Two Helices on a DUF4177 Domain: A Binder Design Talk

Our target is the DUF4177 domain-containing protein from Brevibacillus.

Target sequence: MEKAIVFYKTRGKDQDEINQRQQTINEFISKKGWQLSKVVHDLEEFNGELLSGDYQYSVLYNTTDIRDFMERTHVYIINIRQGMKIYSAFLNMDITPAHLRKKFGVKLSTNNEDQRKN

Starting binder sequence: NFTELKEEFFINEIADLLEKAKKPTEKLIDYIEEEYEYFKSEFGEFSEETKKIYEEQLKKAKEKLNQ

Co-folded model of the target and the binder:
Amino acid sequence: MEKAIVFYKTRGKDQDEINQRQQTINEFISKKGWQLSKVVHDLEEFNGELLSGDYQYSVLYNTTDIRDFMERTHVYIINIRQGMKIYSAFLNMDITPAHLRKKFGVKLSTNNEDQRKN
Amino acid sequence: NFTELKEEFFINEIADLLEKAKKPTEKLIDYIEEEYEYFKSEFGEFSEETKKIYEEQLKKAKEKLNQ
């Protein structure tokens, strides 16, 4: 079973907002048939987990939890270099930036495409 | 002052999302409009070239939503 790591921020949100985010994410991951391996609420911890190489998928509630341009770009690049895909549970879609994959996916292209067929 | 890099990032992200969505949803269109206003509020007005690209992409997406 392929593993997903989850990130969304809780600071400044009431319990109903947090519960809705978690429920939305749980439903999304359940439909995909992935294992919800870890939920992280701190961006630095999230980046550290991405670098471990233990996961196939990142699941955000939505990109609005990473509004800083440089932070969002950094998360995207880490995912791409780790051979991971990024999803938005809110949008219910793969949000992995294809244009960044072309720029930063050189190591991914040397990996056999059988390892990450779209 | 909005740099060319930040505008390019936004336009490419929107293009990637719309390309992946065979038929865009209302949630996706609302998100795209929200991101445009957020980038504008944080980094200043987009160039006329970027505005034109954004408006054209958004118009096409709204047409697909209504099909």

Nobody has measured any of this: the structures and the changes in binding I describe are all computed predictions.

Round 1. The first edit is Ser41Glu, near the end of the binder's second helix. In the starting design, which is our first baseline, Ser41 has no steady contact with the target. The Ser41Glu variant shows poorer predicted binding, so the baseline stays as it is. Glu41 finds no steady partner on the target either. Elsewhere, the binder's Glu8 gains a salt bridge with target Lys103, and its Phe9 now reaches target Leu100. Those look like gains, so the contacts don't explain the drop.

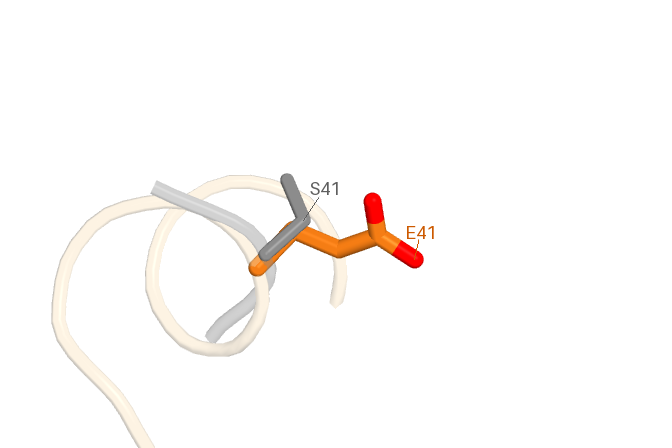
Close-up of Ser41Glu, with the old side chain in gray and the new one in orange; target residues would be blue, but none is close enough to be drawn. In every panel, a dashed line is a polar contact in that particular model; the text goes by what most predictions agree on, which may be fewer bonds.

Round 2. Now we move to Glu35, in the middle of helix 2, and the edit is Glu35Gly. In the baseline, Glu35 forms salt bridges with two target arginines, Arg67 and Arg72. Variant Glu35Gly is annotated as strongly affinity-lowering, again a prediction, and the baseline holds. The model no longer settles on a trustworthy placement for the complex, so there are no new contacts to read. A likely reason is that glycine has no side chain, and so nothing to offer two positive charges.

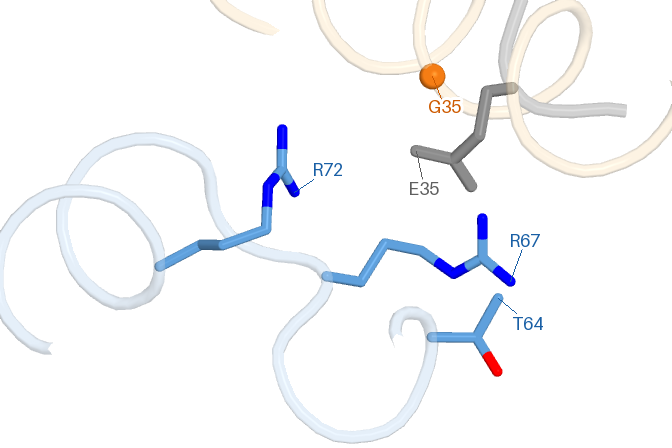
Close-up of Glu35Gly, with target residues Thr64, Arg67 and Arg72.

Round 3. One turn further along helix 2 sits Tyr38, and the edit is Tyr38Asp. The tyrosine lies against target Arg67. You might like the idea of an acid facing an arginine, so make your guess. With Tyr38Asp in place, the binder is predicted to underperform the baseline by a wide margin, and we keep the tyrosine. Once more the modelled complex has no dependable arrangement. Perhaps aspartate, small and without a ring, can't replace the broad surface tyrosine lays on Arg67, whatever its charge promises.

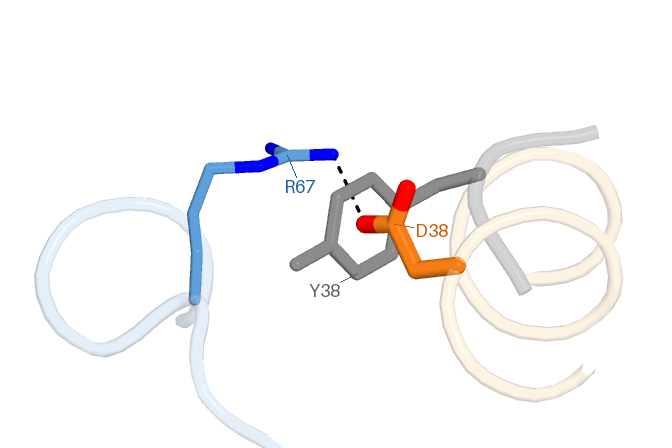
Close-up of Tyr38Asp, with target residue Arg67.

Round 4. Leu28 is near the start of helix 2, and it touches two greasy target residues, Leu91 and Met93. The edit is Leu28Trp: still greasy, but much larger. Leu28Trp was evaluated for its effect on binding to the target, and the computed call is very unfavorable. The baseline keeps its leucine. The prediction gives no reliable pose for Trp28, so we can't say what it touches. My inference is one of size: tryptophan may simply be too bulky for the space leucine fills.

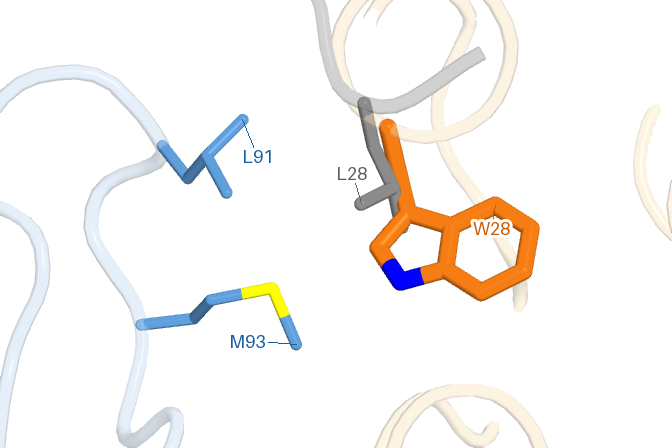
Close-up of Leu28Trp, with target residues Leu91 and Met93.

Round 5. We return to Glu35, with its salt bridges to target Arg67 and Arg72, and this time the edit is Glu35Ala. Alanine keeps a small side chain and is comfortable in a helix. For the Glu35Ala variant, the predicted binding affinity declines sharply, and the baseline is unchanged. As with glycine, the model can't place the complex with confidence. Since alanine suits a helix well, helix strain alone is a poor explanation. The lost negative charge is a better candidate, and it fits both edits.

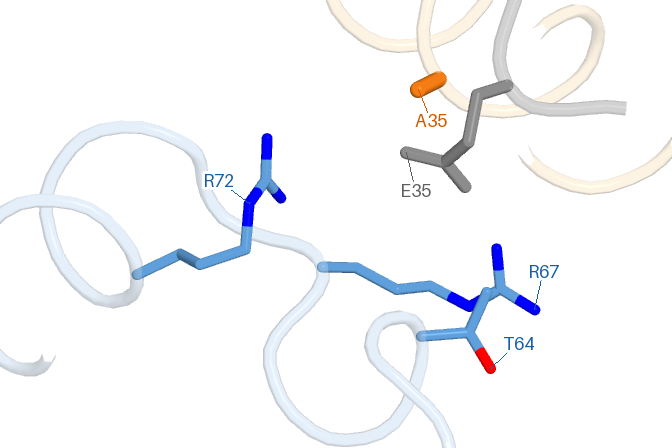
Close-up of Glu35Ala, with target residues Thr64, Arg67 and Arg72.

Round 6. Over to helix 1 and Leu17, which rests on target Met93 and Ile95. The edit is Leu17Phe. The Leu17Phe variant shows essentially unchanged binding in the prediction, so it isn't adopted. Phe17 keeps Met93 and Ile95 and adds Thr63 and Leu91. Around it, the binder's Lys20 picks up contacts with Met93 and the backbone of Asp94, while Asp16 loses a hydrogen bond to the backbone of His99. Tyr31 trades Asn62 for Thr63. The extra reach of the larger ring may be offset by those losses.

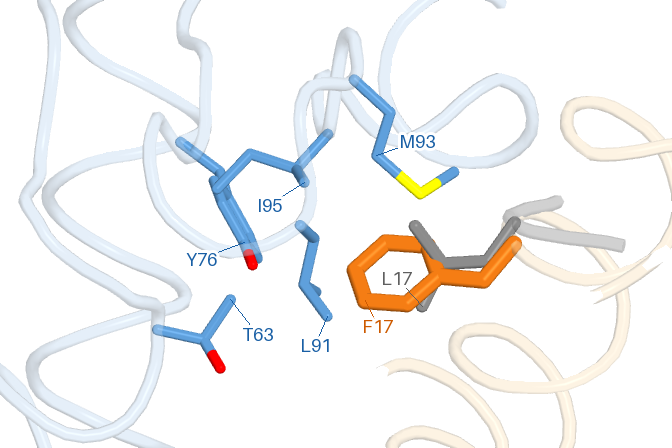
Close-up of Leu17Phe, with target residues Thr63, Tyr76, Leu91, Met93 and Ile95.

Round 7. Tyr31, on helix 2, is the next position, and the edit is Tyr31Thr. In the baseline the tyrosine lies against target Asn62, Thr64 and Leu91 and hydrogen-bonds to Thr63. That is a lot of contact to trade for a small side chain. Variant Tyr31Thr is annotated as affinity-enhancing, by prediction, and it becomes the new baseline. Thr31 hydrogen-bonds to Asn62 and still touches Leu91. Nearby, Glu13 now rests on Tyr76, and Lys20 gains Met93 and a hydrogen bond to the backbone of Asp94, though Glu35 gives up its salt bridge with Arg67. Possibly a small side chain, part polar and part greasy, suits this mixed patch and lets its neighbors settle.

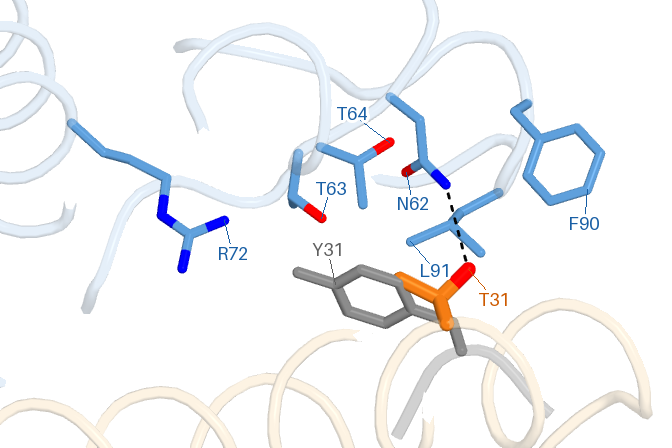
Close-up of Tyr31Thr, with target residues Asn62, Thr63, Thr64, Arg72, Phe90 and Leu91.

Round 8. With Thr31 on board, we turn to Lys20 on helix 1, and the edit is Lys20Asn. The lysine touches target Met93, forms a salt bridge with Asp94, and hydrogen-bonds to the backbone of Asp94 and Thr96. With Lys20Asn in place, the binder is predicted to outbind the baseline, so Asn20 joins Thr31 in the new one. The salt bridge and the Met93 contact are gone, but both backbone hydrogen bonds remain. Elsewhere, Phe10 now meets Phe69, and Ala21 meets Met93. The inference is that the hydrogen bonds matter more here than the positive charge does.

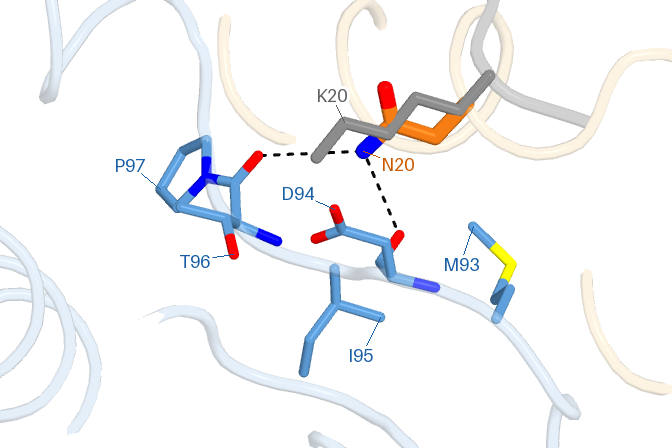
Close-up of Lys20Asn, with target residues Met93, Asp94, Ile95, Thr96 and Pro97.

Round 9. Back to Leu17, which in the current baseline touches target Ile95. The edit is Leu17Thr, a smaller and more polar side chain. Leu17Thr was evaluated for its effect on binding to the target, and the predicted call is unfavorable. Leu17 stays. Thr17 loses Ile95 and makes only marginal contact with Met93. The change also relieves a crowding of like charges between the binder's Glu42 and target Asp68, which evidently isn't enough to compensate. Threonine probably offers too little greasy surface here, where phenylalanine, in the earlier baseline, held level.

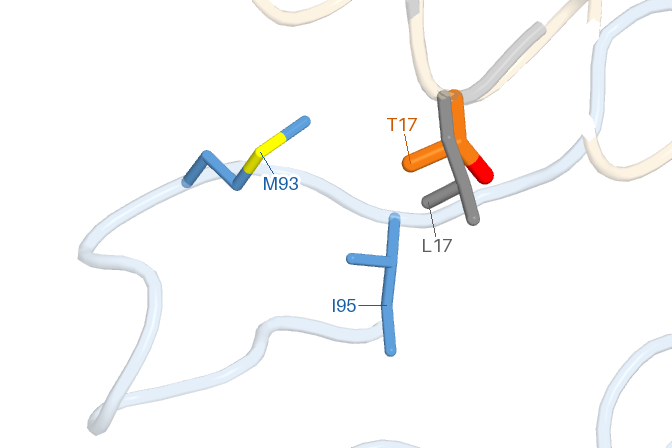
Close-up of Leu17Thr, with target residues Met93 and Ile95.

Round 10. Leu28 again, still sitting on target Leu91 and Met93. The edit is Leu28Met, greasy and close to leucine in size, but unbranched. For the Leu28Met variant, the predicted binding affinity declines, and the leucine stays. Met28 holds on to Met93 but lets go of Leu91. Across on helix 1, Phe10 also loses its contact with Phe69. So a likely reason is lost greasy contact, at position 28 itself and perhaps beyond it.

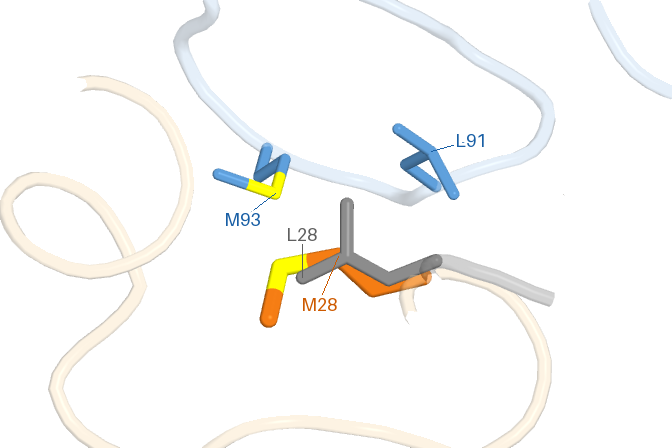
Close-up of Leu28Met, with target residues Leu91 and Met93.

Round 11. Next door is Lys27, which lies against target Phe90. The edit is Lys27Phe, and putting one aromatic ring on another sounds attractive. The Lys27Phe variant shows far poorer binding in the prediction, so Lys27 remains. Yet Phe27 still touches Phe90. The only other listed change is that Glu13 no longer rests on Tyr76. That is a small difference beside a large predicted fall, and the contacts don't account for it.

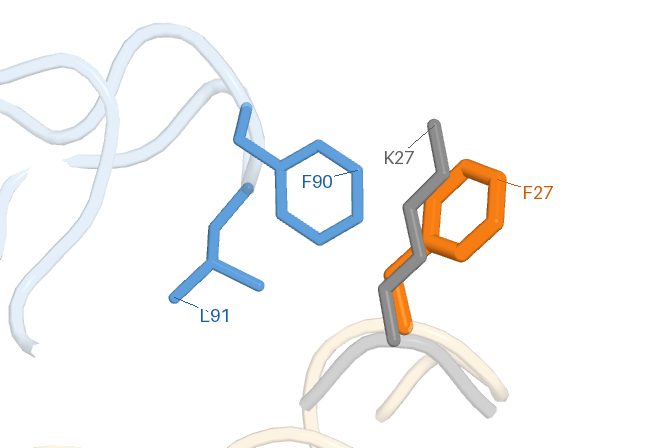
Close-up of Lys27Phe, with target residues Phe90 and Leu91.

Round 12. On helix 1, Phe10 meets target Phe69, one aromatic ring against another. The edit is Phe10Asn. Variant Phe10Asn is annotated as severely affinity-lowering, on the model's reckoning, and the baseline keeps Phe10. Asn10 has only a faint contact with Phe69. Other residues move in: Lys6 reaches Phe69, and Phe9 reaches His99 and Leu100. Meanwhile, Glu13 loses Tyr76 and Glu34 loses Thr64. The plain inference is that a small polar side chain can't replace an aromatic one against Phe69.

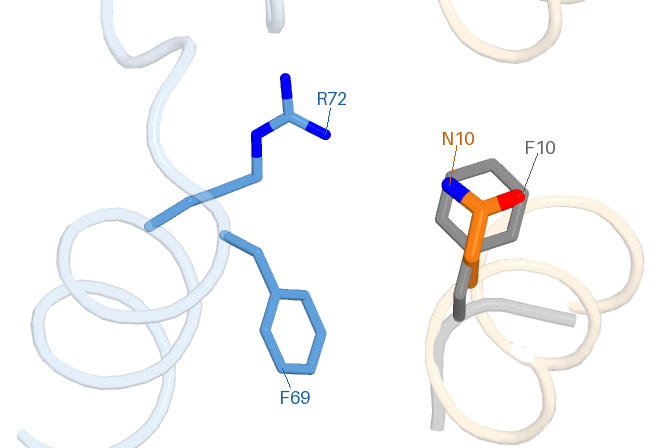
Close-up of Phe10Asn, with target residues Phe69 and Arg72.

Round 13. Ala21 sits beside Asn20 on helix 1 and touches target Met93. The edit is Ala21Glu, which brings both length and a negative charge. With Ala21Glu in place, the binder is predicted to fall well behind the baseline, and Ala21 stays. Glu21 still touches Met93, but Asn20 loses its hydrogen bond to the backbone of Thr96, and Glu34 shifts from Thr64 to Arg67. It may be that a larger, charged side chain is a poor neighbor for greasy Met93 and disturbs Asn20 as well.

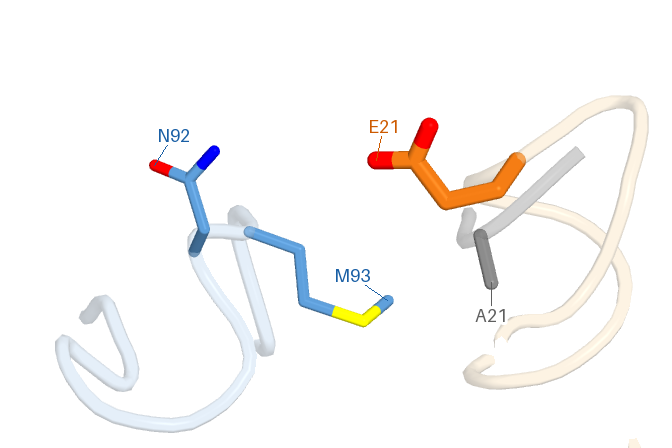
Close-up of Ala21Glu, with target residues Asn92 and Met93.

Round 14. Leu5, early in helix 1, has no steady contact with the target. The edit is Leu5Val, a slight trim of a greasy side chain. Leu5Val was evaluated for its effect on binding to the target, and the predicted call is neutral, so the baseline isn't changed. Val5 doesn't make steady contact either. The one listed difference is a lost hydrogen bond between Glu13 and target Tyr76. A small change away from the interface would be expected to matter little.

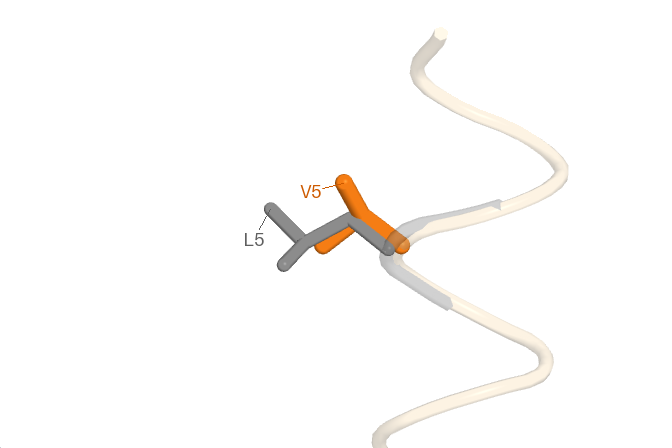
Close-up of Leu5Val, with no target residue close enough to be drawn.

Round 15. A third look at Glu35. In the current baseline it hydrogen-bonds to target Thr63 and holds a salt bridge with Arg72. The edit is Glu35Tyr, which swaps charge for a large ring. For the Glu35Tyr variant, the predicted binding affinity drops steeply, and Glu35 stays. Tyr35 keeps the hydrogen bond to Thr63 and lies against Thr63, Thr64 and Arg72, but the salt bridge is gone. Also, Phe43 replaces Phe10 on Phe69. More contact doesn't rescue the design, which again fits a need for negative charge facing arginine.

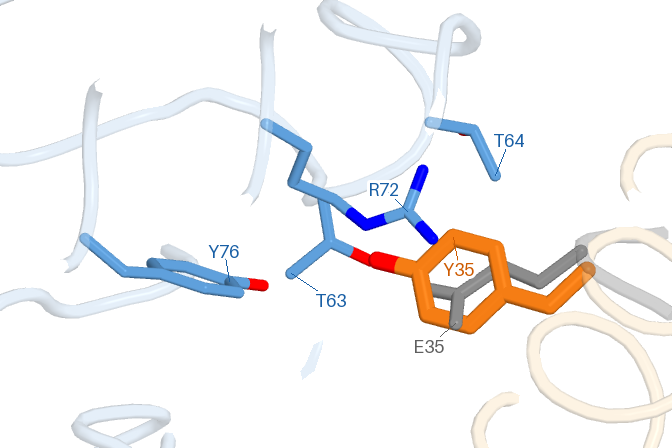
Close-up of Glu35Tyr, with target residues Thr63, Thr64, Arg72 and Tyr76.

Round 16. And a third look at Leu28, on Leu91 and Met93. The edit is Leu28Phe. The Leu28Phe variant shows much poorer binding, as predicted, and the leucine is retained. Phe28 keeps Met93 and loses Leu91, just as methionine did. Phe10 comes away from Phe69 too, and Glu34 swaps Thr64 for Arg67. The likely reason is that phenylalanine's different shape can't cover both greasy target residues at once.

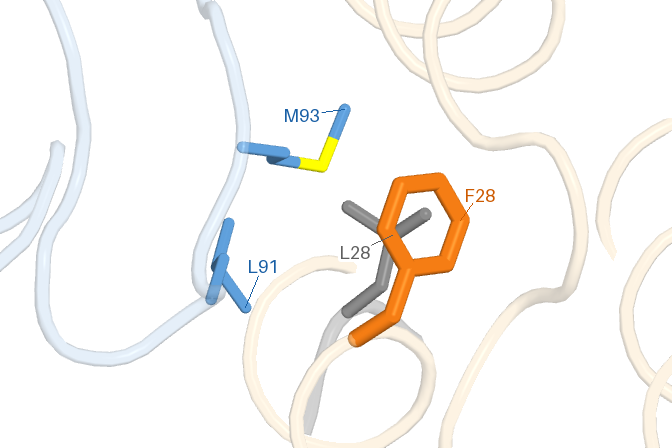
Close-up of Leu28Phe, with target residues Leu91 and Met93.

Round 17. Finally Asp16, on helix 1. It touches target Pro97 and Ala98, and it hydrogen-bonds to the backbone of Ala98 and His99 and to the His99 side chain. The edit is Asp16Thr. Variant Asp16Thr is annotated as affinity-lowering, by prediction, so Asp16 stays. Thr16 keeps Pro97 and the Ala98 backbone but loses both hydrogen bonds to His99. Asn20 also loses the Thr96 backbone. Phe9 gains His99 and Leu17 gains Met93, without making up the difference. Threonine, being uncharged, probably can't match aspartate's hydrogen bonding here.

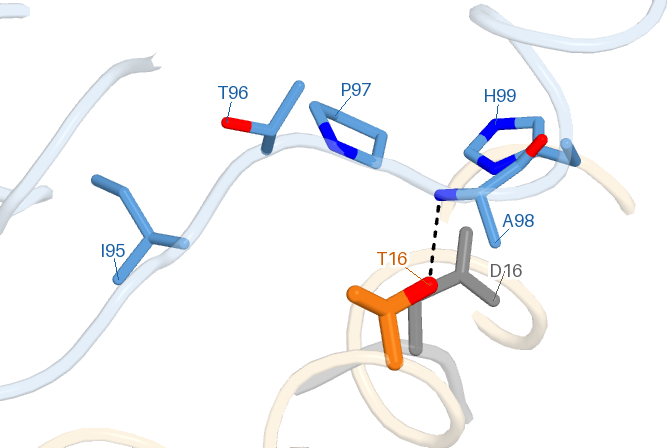
Close-up of Asp16Thr, with target residues Ile95, Thr96, Pro97, Ala98 and His99.

So the best design overall is the start plus two edits, Tyr31Thr and Lys20Asn. Together they are predicted to bind far better than the start.

Final binder sequence: NFTELKEEFFINEIADLLENAKKPTEKLIDTIEEEYEYFKSEFGEFSEETKKIYEEQLKKAKEKLNQ

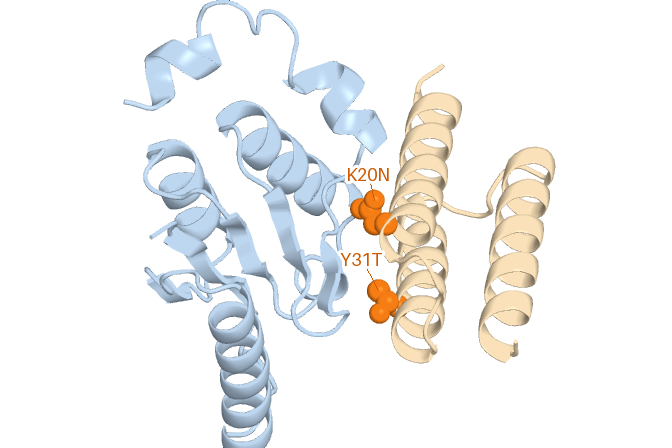
The whole final complex, with the target in pale blue, the binder in pale orange, and the side chains that differ from the start as orange spheres.

What does this target want from a binder? The predictions favor two helices with distinct jobs. On helix 1, they favor an aromatic residue at position 10 against Phe69, aspartate at 16 for the loop around Ala98 and His99, and a sizable greasy residue at 17, where leucine and phenylalanine come out level and threonine falls short. At 20, a short polar asparagine that hydrogen-bonds to the backbone is favored over a charged lysine. At 21, small alanine is favored over glutamate.

On helix 2, leucine at 28 is the clearest greasy preference: tryptophan, methionine and phenylalanine all fare worse. Glutamate at 35, facing Arg72, is favored over glycine, alanine and tyrosine alike. Tyrosine at 38 is favored over aspartate against Arg67, and threonine at 31 over tyrosine.

What to avoid, then, is bulk at 28, lost charge at 35, and added charge at 21. Keep some doubt about lysine at 27 and serine at 41: the predictions favor leaving both alone, but the contacts don't tell us why. And the larger lesson is that counting contacts isn't enough. Both edits that moved the baseline forward gave up contacts at their own position.